# Designing a minibinder against a Photobacterium DUF1853 family protein

The target is a DUF1853 family protein from Photobacterium.

Target sequence, possibly a single domain: MSSNQLLQNQPLNHKQSSPNPFEAVLHLPPLLTGHDYIIDQDWLAQFRQSANIPADSSYQGNPRLGFYYQWLWQQLILEHPHYDLVAEELQLHDNKQTLGAIDFLVRNLMTGELEHWEVAIKFYLAWEQSWPGPNAKDNLDKKAKRMLEHQLALSDHMAYQQQLSPIFGQVAVRRLIMQGRLFYPEDQTSQGSGISLNPGASIGRWCYSHQLQDKILRPLTKREWIAPPPFSTLATPPLTGVISHPAMAVDAQENLWFVMPDHWPAQQPEHRLGHQMVK

Starting minibinder: MTDDDRDRDRDEDEEERERRRLDEFAEADLRARLPALVAFVPPFREALKTSDGDDDDEWRRQFLRQLERQLEHVLYKLRRRRERRRERRR

All structures and outcomes here are computed predictions, judged at the binding interface, and none is measured.

## Candidate 1

Problem. The starting design has no reliable placement on the target, so its contacts are unknown. What follows from F44→W/Q70→F, which enlarges an aromatic ring in binder helix 1 and adds one to helix 2?

Solution. The pair is predicted to impair binding. Placement stays uncertain, so contacts cannot explain why, and the starting design is kept.

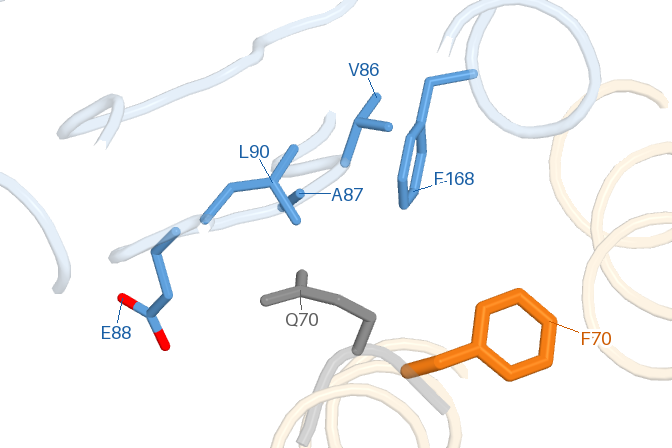
Binder change Q70→F, with the old side chain gray, the new one orange, and target V86, A87, E88, L90 and F168 blue. Throughout, dashed lines are the polar contacts of just the one model drawn; the discussion ignores those that don't recur across predictions.

## Candidate 2

Problem. K77→W trades a flexible, positive side chain in binder helix 2 for a broad aromatic one. How does it fare?

Solution. Tryptophan here is predicted to impair binding and is dropped. The extra hydrophobic surface does not settle the binder onto a definite site.

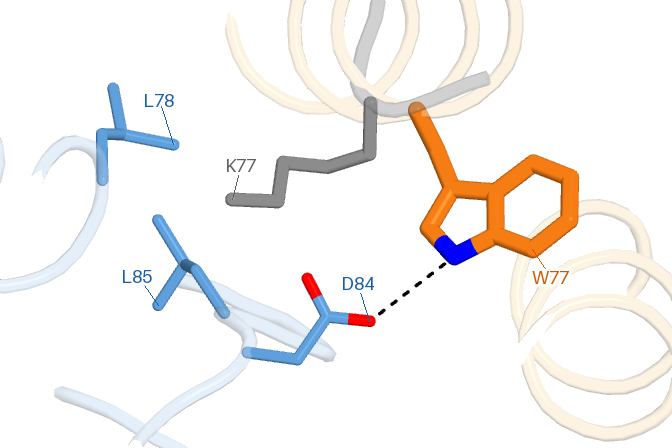
Binder change K77→W with target L78, D84 and L85.

## Candidate 3

Problem. R33→Y/L37→Y/K77→S puts two tyrosines on binder helix 1 and a serine on helix 2, removing two positive charges. What is the effect?

Solution. Together, these changes are predicted to impair binding. There is still no trustworthy arrangement of the complex, and no single change can be blamed.

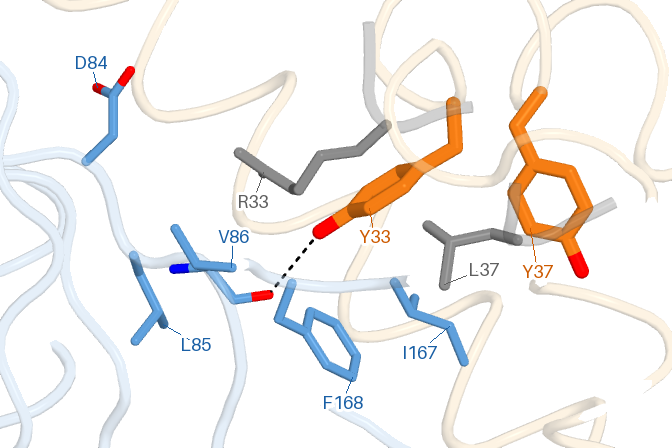
Binder changes R33→Y/L37→Y with target D84, L85, V86, I167 and F168.

## Candidate 4

Problem. What happens when A26→I/L37→W/R69→Y adds hydrophobic bulk to binder helix 1 and replaces a charge on helix 2 with a ring?

Solution. The combination is predicted to impair binding, and docking remains unresolved. Larger nonpolar groups generally help only where the partner offers a matching surface.

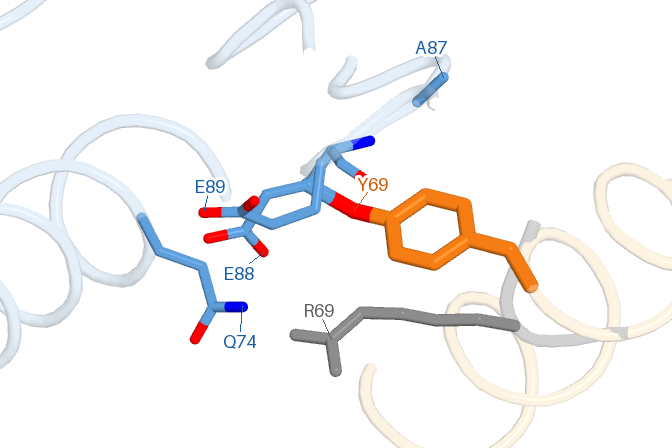
Binder change R69→Y with target Q74, A87, E88 and E89.

## Candidate 5

Problem. D29→W/F63→Y replaces a small acid in binder helix 1 with tryptophan and adds a hydroxyl to a ring in helix 2. Does this help or hurt?

Solution. Relative to the start, it is predicted to impair binding. With no dependable contacts to inspect, the cause stays open.

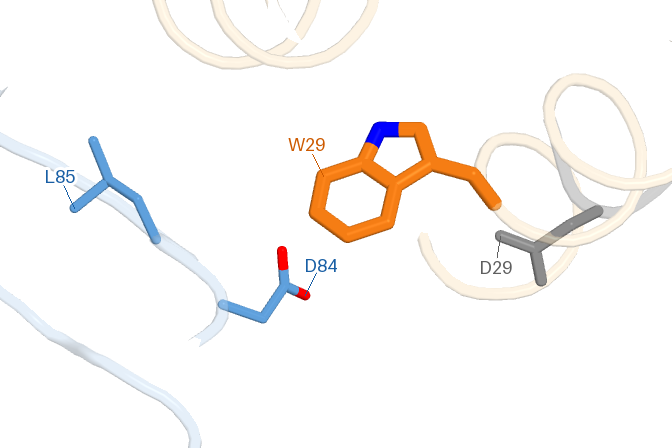
Binder change D29→W with target D84 and L85, the old binder overlaid on the new pose.

## Candidate 6

Problem. Q70→E keeps the side chain's size in binder helix 2 but turns its amide into an acid. What does that do?

Solution. Even this modest change is predicted to impair binding. The binder's location remains unclear, but neutrality or the ability to donate a hydrogen bond may matter here.

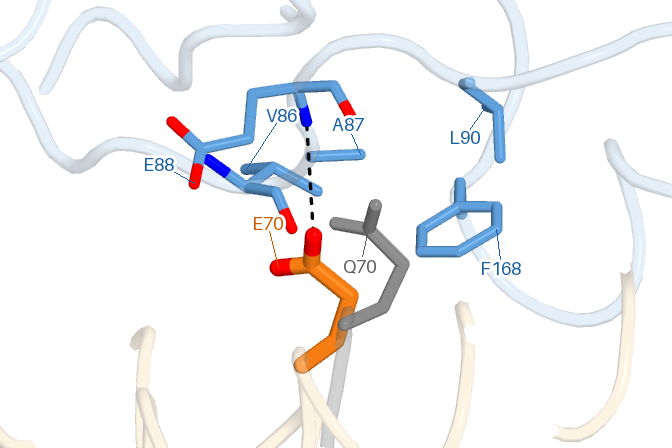
Binder change Q70→E with target V86, A87, E88, L90 and F168.

## Candidate 7

Problem. In binder helix 1, F25→K exchanges a flat, nonpolar ring for a charged chain. How does the design respond?

Solution. Lysine is predicted to impair binding. Losing a potential packing surface is a plausible reason, though neither design is positioned firmly enough to show it.

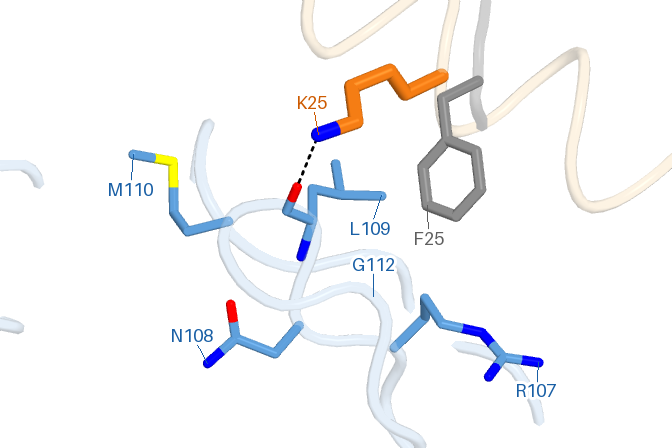
Binder change F25→K with target R107, N108, L109, M110 and G112.

## Candidate 8

Problem. R33→K/K77→R swaps arginine and lysine between binder helices 1 and 2, preserving net charge. What is the result?

Solution. The swap is predicted to impair binding and yields no clear binding mode. Side-chain shape or hydrogen-bonding geometry may therefore count at one or both positions.

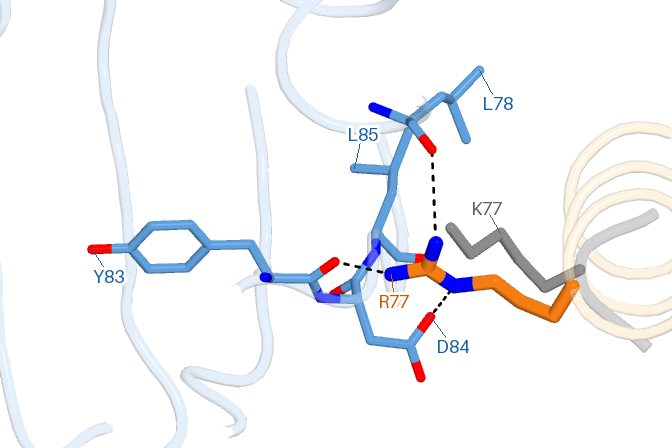
Binder change K77→R with target L78, Y83, D84 and L85.

## Candidate 9

Problem. What comes of R33→H, which replaces a long, positive side chain in binder helix 1 with a shorter, mostly neutral ring?

Solution. Histidine is predicted to impair binding. Arginine's reach or charge may be useful, although no reliable contacts back that inference here.

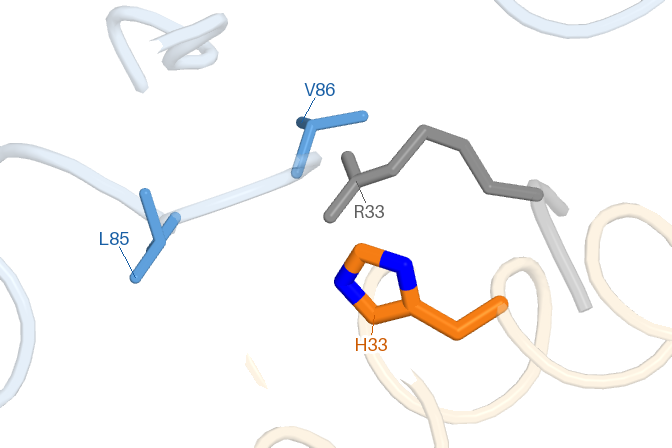
Binder change R33→H with target L85 and V86, the old binder overlaid on the new pose.

## Candidate 10

Problem. R60→Q/Q70→W removes a charge and adds a large ring, both in binder helix 2. How does it compare with the start?

Solution. This pair is predicted to impair binding. The complex remains poorly defined, and the two effects cannot be separated.

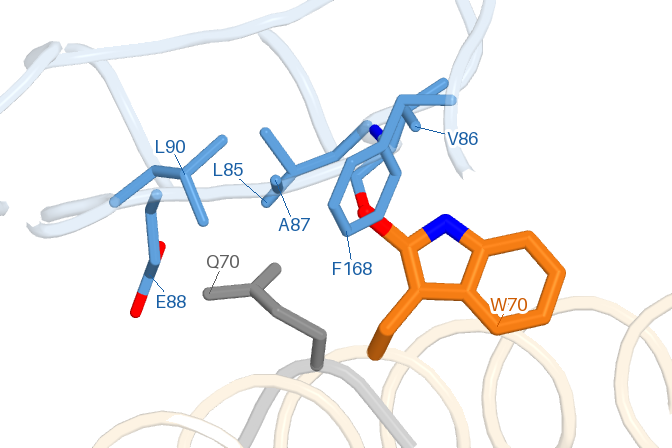
Binder change Q70→W with target L85, V86, A87, E88, L90 and F168.

## Candidate 11

Problem. F25→W/Q70→D enlarges a ring in binder helix 1 and puts a short acid in helix 2. What should we expect?

Solution. These changes are predicted to impair binding, again without a credible placement. Every replacement of binder Q70 has fared worse, suggesting that glutamine suits the position, though only Q70→E is tested alone.

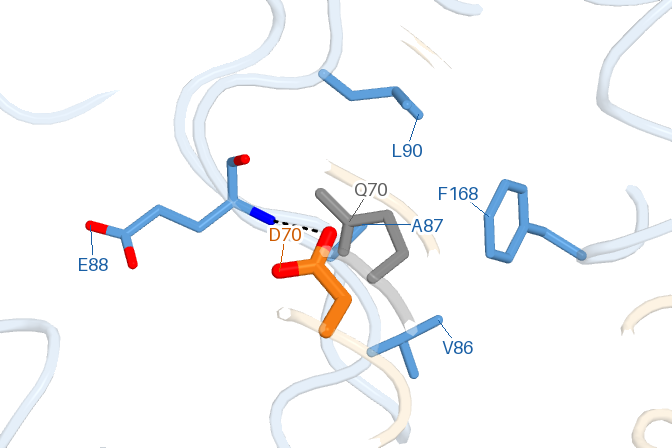
Binder change Q70→D with target V86, A87, E88, L90 and F168.

## Candidate 12

Problem. The start is still the best design so far. In its helix 2, H73→N/R84→K replaces a ring with a small amide and one positive residue with another. What happens?

Solution. The pair is predicted to improve binding greatly and is carried forward. The binder now takes a definite position, yet neither its N73 nor its K84 touches the target consistently. Their contacts do not explain the gain. Removing histidine might ease the helix's approach, but neither change is isolated.

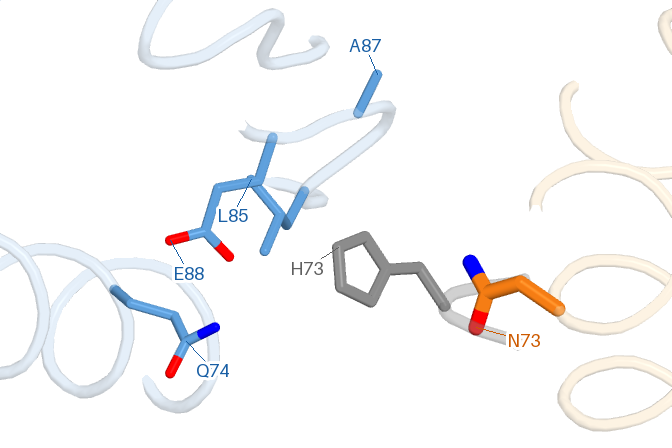
Binder change H73→N with target Q74, L85, A87 and E88.

## Candidate 13

Problem. Binder E18 in helix 1 grazes target M110, while binder L67 in helix 2 just reaches target I167. What does E18→Q/L67→D do?

Solution. It is predicted to impair binding severely and is discarded. The binder loses its defined placement. Aspartate may be costly beside a hydrophobic residue, or may destabilize the binder's helices, although a contribution from E18→Q cannot be excluded.

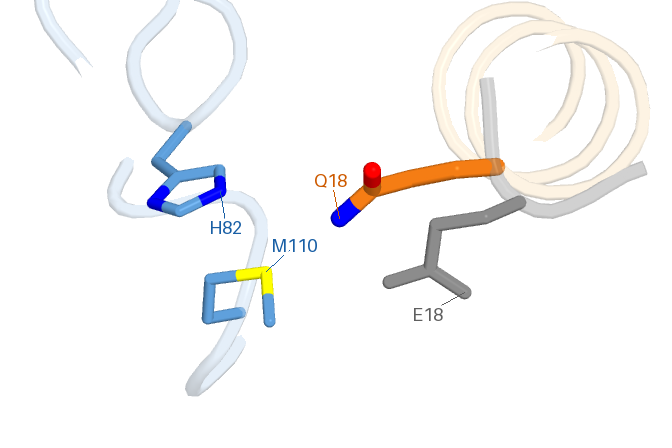
Binder change E18→Q with target H82 and M110, the candidate overlaid on the earlier design's pose.

## Candidate 14

Problem. In binder helix 1, A36 rests against target I167 and F40 has no lasting target contact. Binder K77, in helix 2, hydrogen-bonds to the backbone of target L85. How does A36→L/F40→A/K77→N fare?

Solution. The trio is predicted to improve binding, giving a new best design so far. Binder L36 keeps the packing against target I167, which binder A40 now brushes. Binder N77 retains the backbone bond and adds a hydrogen bond to target D84.

Elsewhere, binder L30 meets target D84, and binder Q70 and R80 hydrogen-bond to the backbones of target E88 and L78, respectively. Binder W59 loses its packing against target N95. The shorter asparagine may let helix 2 sit closer while leucine supplies more nonpolar surface, but the credit belongs to the set.

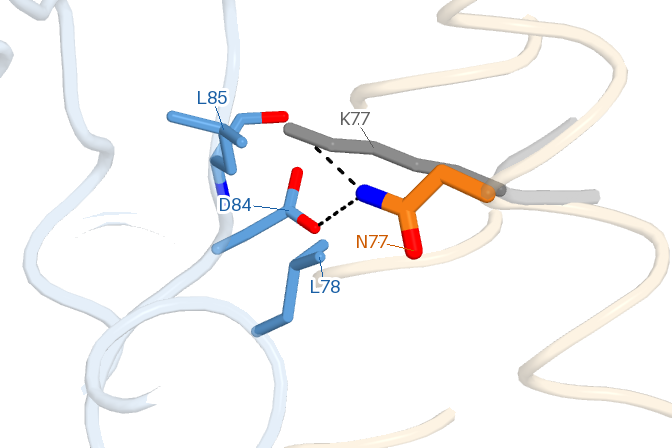
Binder change K77→N with target L78, D84 and L85, the old binder overlaid on the new pose.

## Candidate 15

Problem. In binder helix 1, A26 nestles against target D84 and L109, while F44 makes no regular target contact. Binder F63, in helix 2, leans on target L164. What follows from A26→G/F44→W/F63→Y?

Solution. The set is predicted to impair binding sharply and is not kept. The complex no longer has a reliable arrangement. Glycine removes a packing methyl group and tends to loosen helices, while tyrosine may push a polar hydroxyl into a hydrophobic contact. Either could contribute, as could the bulkier tryptophan.

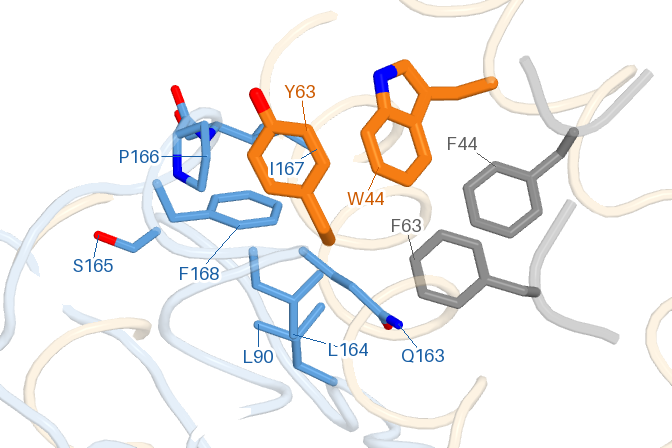
Binder changes F63→Y/F44→W with target L90, Q163, L164, I167 and F168, the candidate overlaid on the earlier design's pose.

## Candidate 16

Problem. Binder N73, in helix 2, makes only glancing contact with target E88. What is the effect of N73→L, similar in size but nonpolar?

Solution. Leucine is predicted to improve binding and is carried forward. It packs against target L85 and A87, probably suiting these nonpolar strand residues better than an amide does. Binder Q62 also gains a hydrogen bond to target H93, while binder R80 loses its bond to the backbone of target L78. Here the gain can be assigned to a single change.

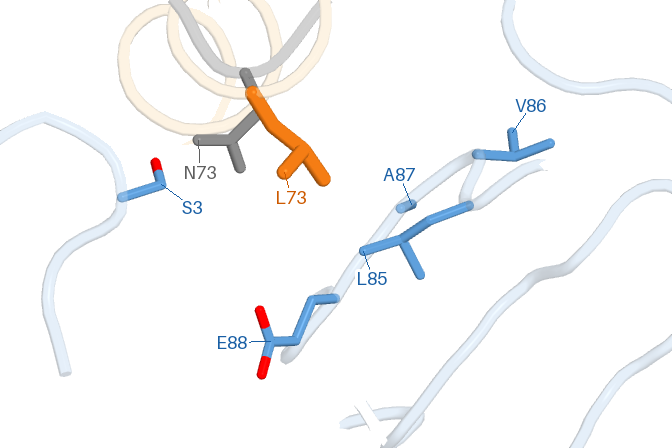
Binder change N73→L with target S3, L85, V86, A87 and E88.

## Candidate 17

Problem. Binder R6 lies early in helix 1 and has no persistent target contact. What does R6→P do?

Solution. The change is predicted to leave binding about the same, so the best design so far stands. Proline also lacks a steady partner. Binder W59 and Y76 gain packing against target K96 and L78, respectively, and binder R80 regains its backbone bond to target L78. Binder R81 loses one to target Y83. Proline is probably tolerated because it sits near the chain's start, away from the interface.

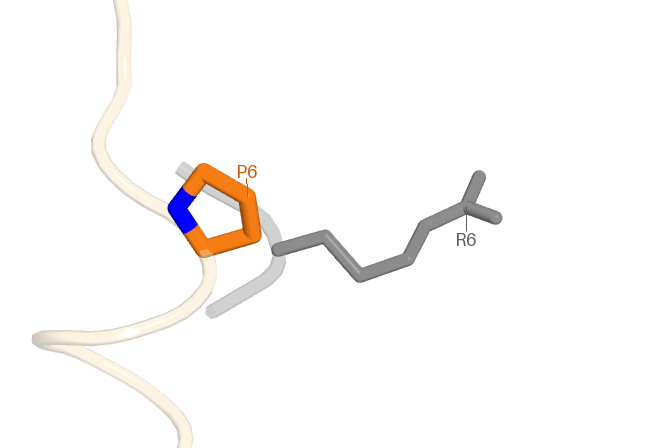
Binder change R6→P, with no target residue close enough to be drawn.

## The resulting design

The best design overall is candidate 16, carrying A36→L/F40→A/H73→L/K77→N/R84→K. Together these changes are predicted to improve binding greatly over the start, and the interface is modelled with confidence.

Final sequence: MTDDDRDRDRDEDEEERERRRLDEFAEADLRARLPLLVAAVPPFREALKTSDGDDDDEWRRQFLRQLERQLELVLYNLRRRREKRRERRR

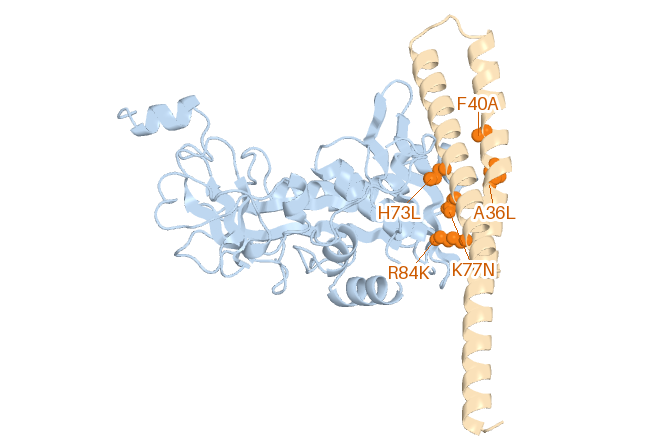
The whole final complex, with the target pale blue, the binder pale orange and side chains that differ from the start as orange spheres.

## What this target wants from a binder

The predictions favor a helix laid along the target strand around D84 to Q91, combining nonpolar packing with neutral amides that bond to the backbone. Binder Q66, Q70 and N77 reach the backbones of target Q91, E88 and L85, respectively. Among them sits binder L73, covering target L85 and A87, where leucine is directly favored over asparagine.

Hydrophobic side chains are favored on two neighboring patches. Binder L22, F25 and the small A26 gather around target L109. On the target's helical patch, binder L36 and L37 cover I167, and binder F63 meets Q163 and L164. The long binder R33 lies against target V86 and F168, which may explain why its replacements fare poorly despite its proximity to positive target R107.

Complementary charges complete the modelled interface. Binder D29 and D55 pair with target R107 and K96, respectively, binder R80 and K84 with target E79, and binder R81 with target D84. Binder W59 and Q62 add packing and a hydrogen bond at target H93. Most of these contacts are not tested individually.

The predictions argue against glutamate at binder position 70, lysine at 25, histidine at 33 and tryptophan at 77, each tested alone. They also caution against aspartate at 67, glycine at 26, tyrosine at 63 and aromatic rings at 70, though that evidence comes only from combined changes. Overall, they favor modest nonpolar groups and well-placed amides over added aromatic bulk.